Student: The target is a gamma-glutamylcyclotransferase from Cyanophyceae.

Target sequence: MRVFVYGTLKPGERFHQSYCADRLTSAQPAIARGQLFHLSLCGYPAMIVGDRQVRGFLLSFTEPSILSNLDWLEDYDPNSSPELNDYNRQEIEVFDTDGNSLGQAWAYIMNPERVRANGGIDLIDGWWEGNKY

Starting nanobody, numbered sequentially: QVQLQESGGGVVGPGGSLRLACAFSGRNRILIAMAWFRQTPGEERDFVAAINWENYKPSYGDFVEGRFTITRDNAKNTVNLQMNFLKPEDTADYYCAATLERGIPRHQPYWGQGTQVTVSS

In silico complex, binder last:
Amino acid sequence: MRVFVYGTLKPGERFHQSYCADRLTSAQPAIARGQLFHLSLCGYPAMIVGDRQVRGFLLSFTEPSILSNLDWLEDYDPNSSPELNDYNRQEIEVFDTDGNSLGQAWAYIMNPERVRANGGIDLIDGWWEGNKY
Amino acid sequence: QVQLQESGGGVVGPGGSLRLACAFSGRNRILIAMAWFRQTPGEERDFVAAINWENYKPSYGDFVEGRFTITRDNAKNTVNLQMNFLKPEDTADYYCAATLERGIPRHQPYWGQGTQVTVSS
């Protein structure tokens, strides 16, 4: 089970230790297509669908149950309409830093209208650091 | 019950100044951020400024260009927006927003009712 992370779940960020570290089998730098924002009203980032590069990590886990913990953190309900969720979990293609495909991984994607409503600031280099915001 | 009360809107000439205030009330509620947005008829709300309640760092929309300053008053759970060098394009309804810790959707702000700012020559 693999998840692309770009924010508070990245190694060295606020929630990595509590949600990820003890259950990981691997973590590697990765890139996905999209656009990345800092949410000024939330203090954490969001990714939307787009053509730019979002830089993060591909995390691998042994237990499928990790998705339930991450869904709770991201306030994602698979039984809700997508418009009612803050983030929606979907599979996306991820790449290594050389541009080679690493296959599909789960990612949490926000609706652009929600990004605007939360004071989104465009992160043009596709990289978020919690200590900068 | 959460309540946001805006004040300070009004009419001013170009180049003038206004100071908006927003008071948050919410028993046993913990703020993440308070913010200002603005809206003109027929358009989506534009982000003006926010201040983080944990680290006190402000952020601003691009159109602000250093003309506005957001500050907080810790004693009153109040955020202020000092608006200087106002232009006709700053005319809008200004809305206070707040985000709260868990128990309420943390990605959906609570909104005030707005205060009108008019910049006219």

Tutor: All structures here are computed, and each change in binding reflects how a structure prediction model scores that variant's interface, not a measurement.

Student: The binder's R106, in CDR3, grazes target Y44 and D75. What does R106->P do?

Tutor: Computed binding goes down. Proline only brushes target D75 and D86. It removes a positive charge near acidic residues and constrains the backbone, and either could hurt.

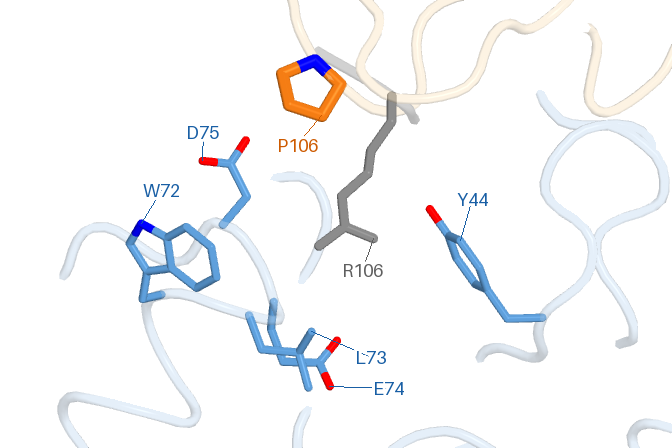
R106->P beside target Y44 and D75, with the old side chain gray, the new one orange and target residues blue. Dashes in these pictures mark polar contacts in a single prediction; the text counts only contacts that most of the models share.

Student: In CDR1, I32 rests against target C42. How about I32->A?

Tutor: The design ranks about level. Alanine loses that contact, while the backbone of binder P105 and Q108 gains hydrogen bonds to target R114, which may compensate. The starting design remains our template.

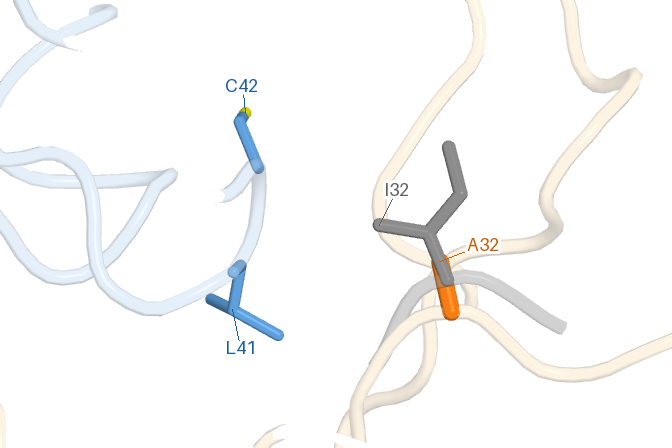
I32->A near target L41 and C42.

Student: And R106->H/Q108->W? Besides R106's light contacts, Q108 in CDR3 skims target R114.

Tutor: The modelled interaction gets much weaker, and the binder has no reliable placement. Lost charge or tryptophan's bulk could be responsible, but the pair cannot be separated.

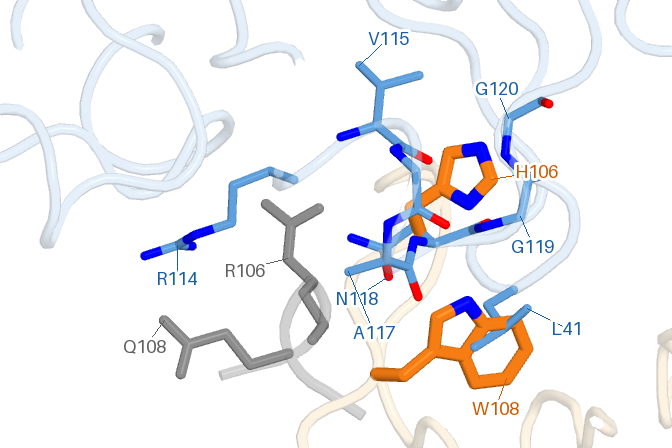
R106->H/Q108->W overlaid on the template's pose, near target R114, A117 and N118.

Student: What about T99->S/H107->V in CDR3? T99 touches target L41 and hydrogen-bonds to its backbone, and H107 lies against target Y44.

Tutor: This ranks higher and becomes the template. Serine keeps both interactions with L41, while valine has no stable partner. Framework F37 and E44 add packing against target G119 and R116, though binder S59 loses its bond to target S40. Smaller side chains may let the binder settle differently, but neither change can be credited alone.

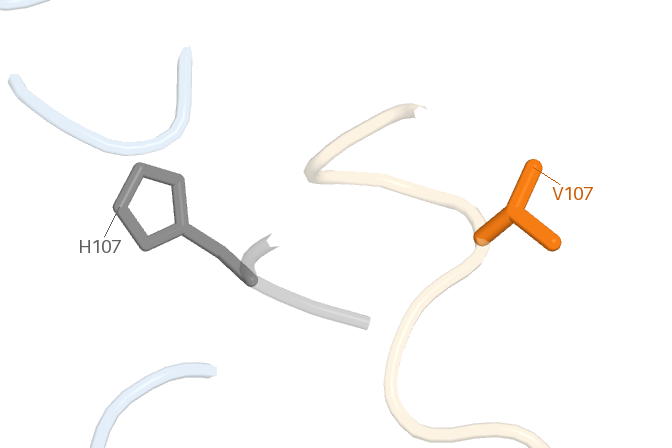
H107->V with the old binder overlaid on the new pose and no target residue close enough to draw.

Student: In CDR1, I32 now only grazes target L41 and C42, and A35 sits against L41. What happens with I32->V/A35->P?

Tutor: Computed binding falls sharply, leaving no trustworthy pose. I suspect proline, which removes a backbone hydrogen-bond donor and could distort the strand beneath L41, though that change is not isolated.

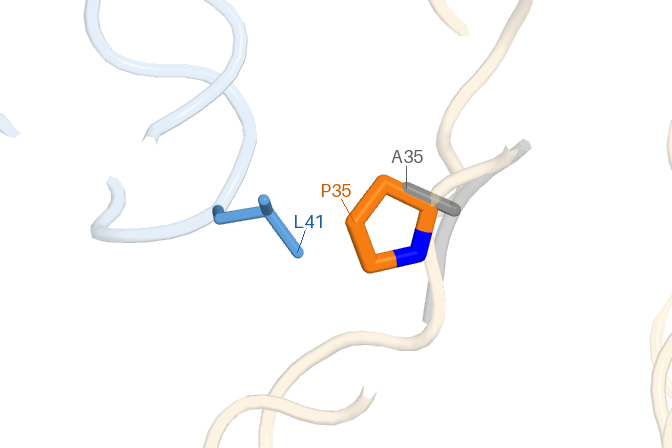
A35->P overlaid on the template's pose, beside target L41.

Student: R106 now leans on target L84. What of R106->K?

Tutor: The score is essentially unchanged, so the template stays. Lysine also reaches L84, and its similar length and charge probably make it an adequate substitute.

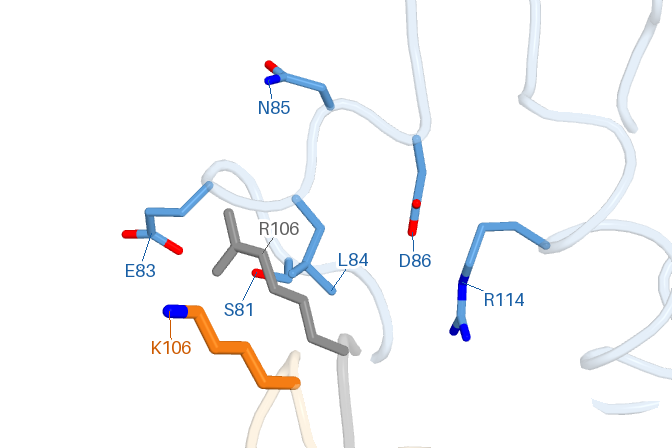
R106->K near target L84, D86 and R114.

Student: How does A35->L fare, given alanine's contact with target L41?

Tutor: It is far inferior by the score, with no dependable pose. Leucine probably takes up room that L41 needs. Together with the proline design, this suggests that position 35 suits a small residue that leaves the strand undisturbed.

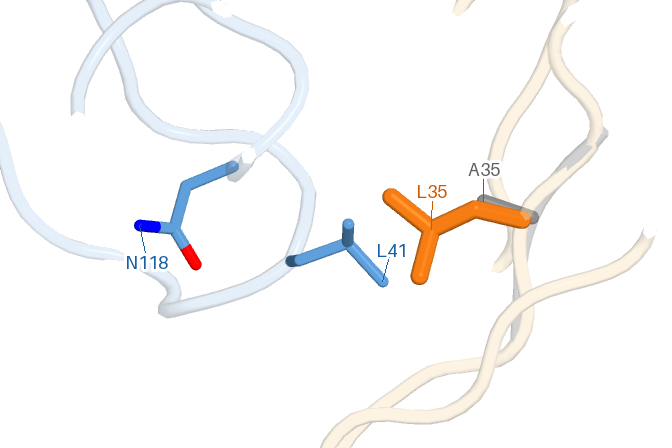
A35->L overlaid on the template's pose, near target L41 and N118.

Student: Take S59->Y/P109->W. S59 in CDR2 brushes target S40 and I121, and P109 in CDR3 contacts target L41 and A117.

Tutor: That ranks much lower. Tyrosine touches target H38, S40 and I121 and hydrogen-bonds to H38, while tryptophan adds target N118. But the binder shifts, and framework F37, E44 and F47 lose packing against target G119, R116 and S40. The added bulk may pry the framework away.

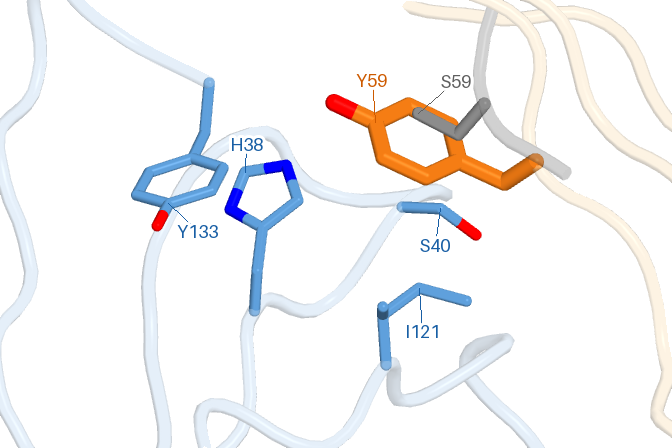
S59->Y among target H38, S40 and I121.

Student: And M34->L/Q108->M? M34 in CDR1 hardly reaches target L41, while Q108's backbone hydrogen-bonds to target R114.

Tutor: The modelled interaction weakens. Leucine has no lasting contact, methionine rests on R114 without the hydrogen bond, and binder F37 loses target G119. Those losses may explain it, but I cannot say which change matters more.

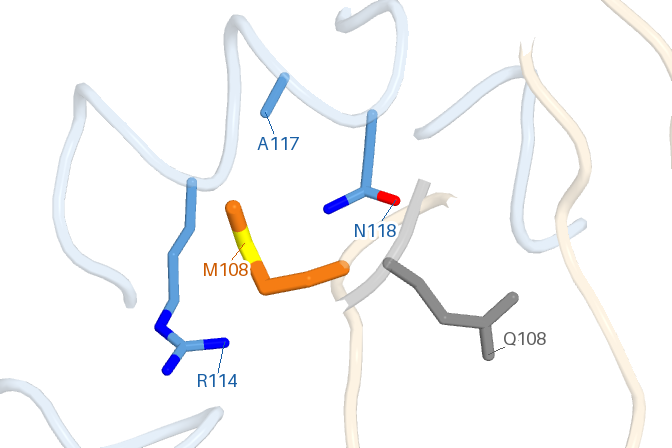
Q108->M near target R114, A117 and N118.

Student: In CDR3, P105's backbone also hydrogen-bonds to target R114. What does P105->H do?

Tutor: Computed binding rises greatly, giving a new template. The pose shifts, and histidine nestles against target F15, Y44 and L73. Its backbone hydrogen-bonds to Y44, and its side chain to the backbone of L73. Binder I104 gains target F15 and W72, although A35 and P109 lose L41. A ring that both packs and hydrogen-bonds seems well suited to this aromatic patch, and removing proline also frees a backbone NH.

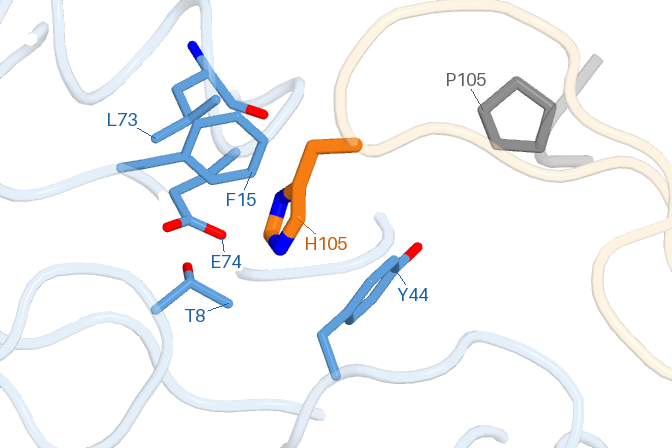
P105->H among target F15, Y44 and L73, with the old binder overlaid on the new pose.

Student: What about I104->P/P109->I? I104 lies on target F15 and W72, while P109 now has no regular partner.

Tutor: The design is superior by the score, and both changes carry forward. Proline keeps the aromatic contacts, and isoleucine reaches target L41. Binder A35 regains L41, E101 forms a salt bridge with target R14, and H105 bonds to target T8 while losing its bond to L73. Proline may steady the loop as isoleucine covers a hydrophobic spot, though their shares are unknown.

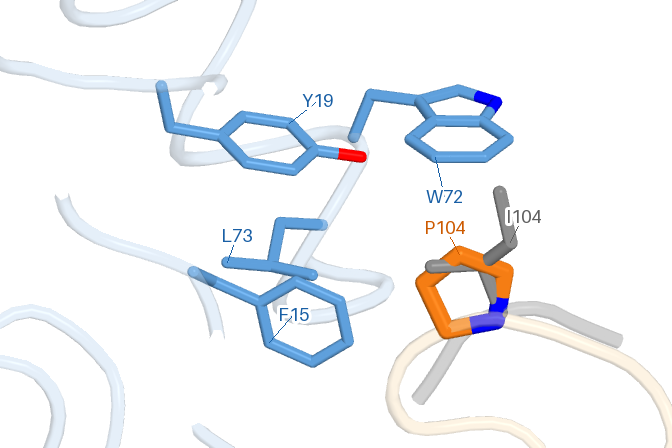
I104->P beside target F15 and W72.

Student: Consider I32->V/G103->K. I32 touches target C42, and G103 in CDR3 has no consistent contact.

Tutor: Computed binding holds about steady. Valine keeps C42, and lysine forms a salt bridge with target D75 and bonds to the backbone of target W72. However, binder E101 loses its bridge to R14, and R106 loses its bonds to the W72 and L73 backbones. Gains and losses appear to cancel.

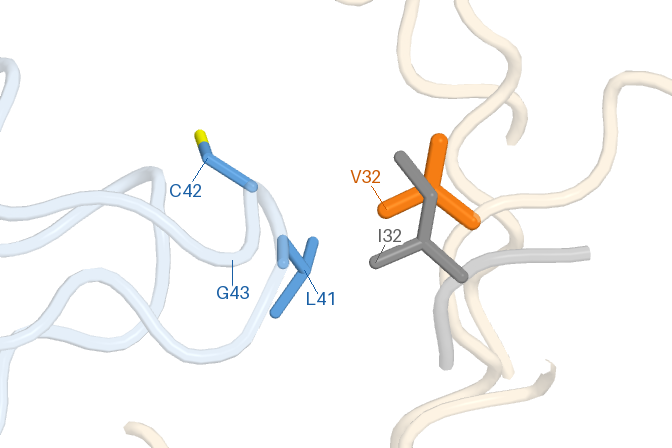
I32->V beside target L41, C42 and G43.

Student: And G103->K alone, from that same uninvolved glycine?

Tutor: It ranks alongside the template too. Lysine again engages target W72 and D75, while the E101 bridge and R106's bond to W72 disappear. It seems to compete for partners that R106 already serves.

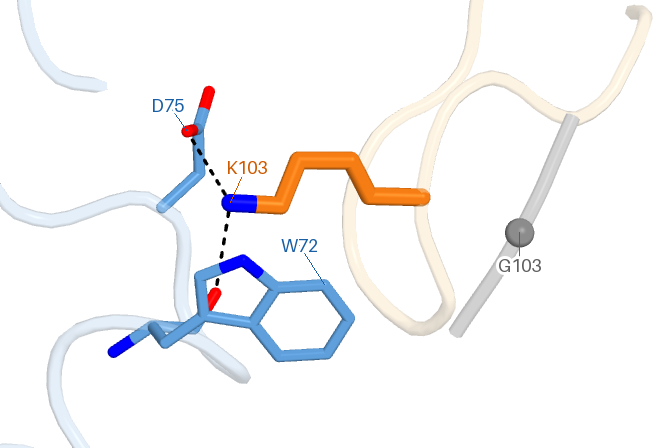
G103->K beside target W72 and D75.

Student: What happens with I32->V/R106->K? I32 touches target C42, while R106 bonds to the backbones of target W72 and L73 and pairs with D75.

Tutor: The modelled interaction is about as strong as before. Valine retains C42. Lysine gives up those bonds but bridges target D75 and D86, and its backbone bonds to target Y44. Positive charge may matter more here than arginine's particular shape.

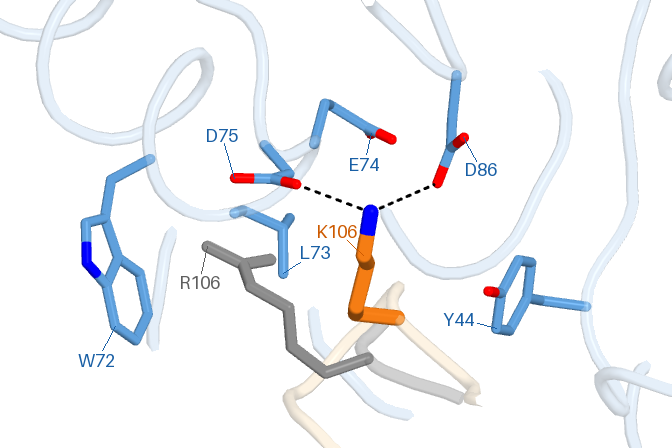
R106->K near target Y44, D75 and D86.

Student: How about N55->S/G103->K? N55 in CDR2 hydrogen-bonds to the backbone of target Y133, and G103 has no steady partner.

Tutor: The ranking hardly moves. Serine only skims Y133, and lysine makes its familiar exchange around W72 and D75. Since G103->K alone is neutral, N55's bond looks dispensable.

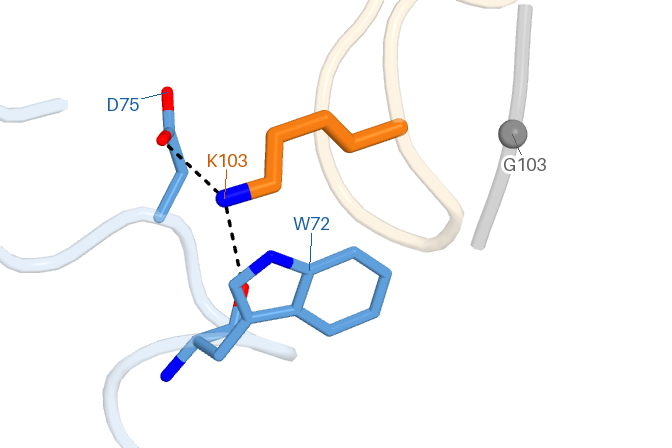
G103->K next to target W72 and D75.

Student: K57, also in CDR2, hydrogen-bonds to the backbone of target K132. What does K57->I do?

Tutor: It is comparable by the score. Isoleucine settles against target Y133, as does binder N52, while A35 loses L41. Packing on the tyrosine may offset the lost bond.

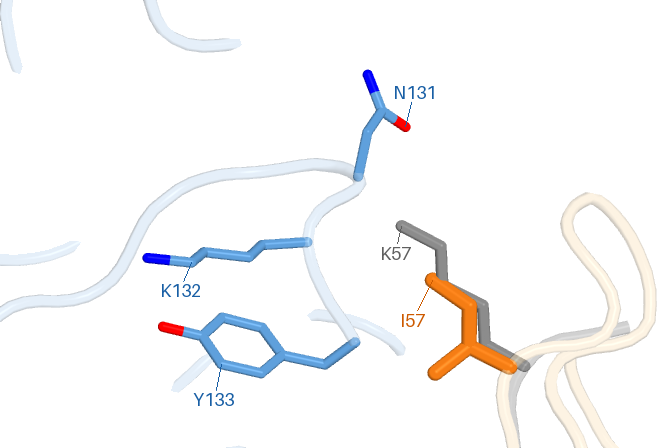
K57->I near target N131, K132 and Y133.

Student: And K57->A, at that same contact with target K132?

Tutor: Computed binding again stays level. Even alanine touches Y133, so the target's C-terminal end seems to demand little of this side chain.

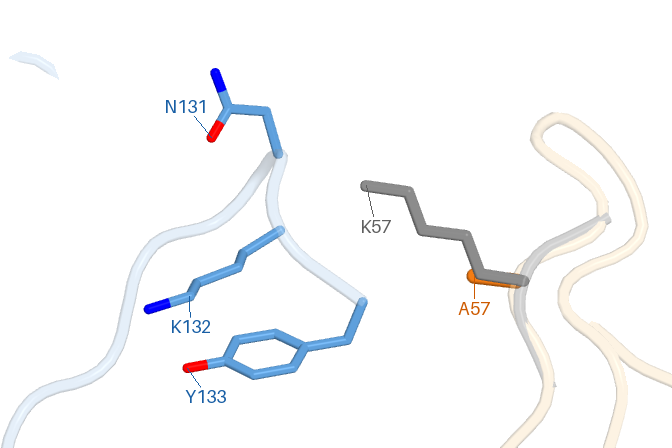
K57->A near target N131, K132 and Y133.

Student: What about G103->K/R106->K? G103 still lacks a partner, and R106 holds target W72, L73 and D75.

Tutor: The design ties roughly with the template. Both lysines form salt bridges with D75, K103 bonds to the W72 backbone, and K106 also reaches target D86. Binder V107 loses target Y44. A second positive charge here appears redundant.

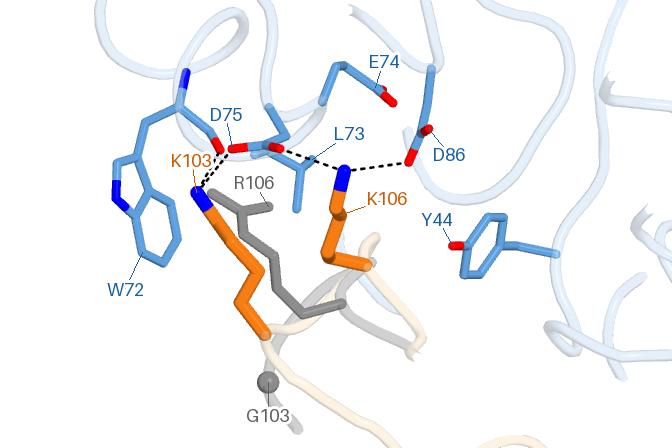
G103->K/R106->K near target W72, D75 and D86.

Student: Which design comes out best overall?

Tutor: The template carrying T99->S/I104->P/P105->H/H107->V/P109->I. It ranks far above the start, with a confidently predicted interface.

Its sequence is: QVQLQESGGGVVGPGGSLRLACAFSGRNRILIAMAWFRQTPGEERDFVAAINWENYKPSYGDFVEGRFTITRDNAKNTVNLQMNFLKPEDTADYYCAASLERGPHRVQIYWGQGTQVTVSS

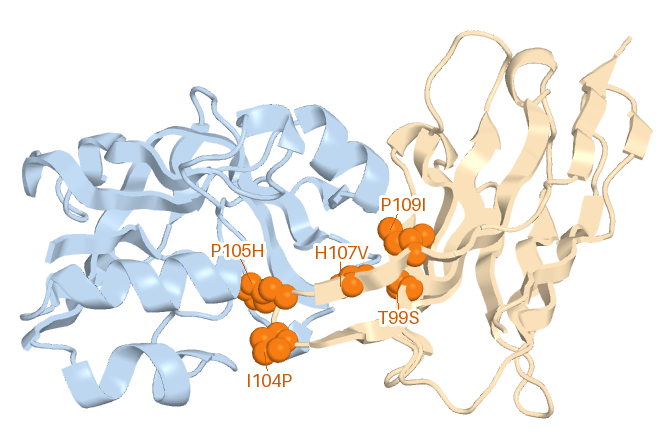
The whole final complex, with the target pale blue, the binder pale orange and side chains that differ from the start as orange spheres.

Student: What does this target want from a binder?

Tutor: The predictions favor covering two hydrophobic areas. One is the target's loop around L41 and C42, met by a small A35, hydrophobic I32, F37, V107 and I109, and the hydroxyl of S99 bonding to L41's backbone. Beside it, binder F47 and S59 meet target S40 and I121.

The other is the patch of target F15, Y44, W72 and L73. Histidine at binder position 105 brings the clearest single-change gain, packing there while hydrogen-bonding to target T8 and E74. A nonpolar neighbor such as P104 covers F15 and W72.

Around these areas, the favored design matches charges: binder E44 with target R116, E101 with R14, and R106 with D75, where lysine also serves. Binder positions 32, 55 and 57 tolerate smaller residues, and an extra lysine at 103 brings no predicted gain.

The predictions argue against bulk at 35 and proline at 106. They also disfavor proline at 35, large aromatics at 59 and 109, and the replacements tried at 108, although those appear only in paired changes. New contacts seem to help only when they outweigh the ones they displace.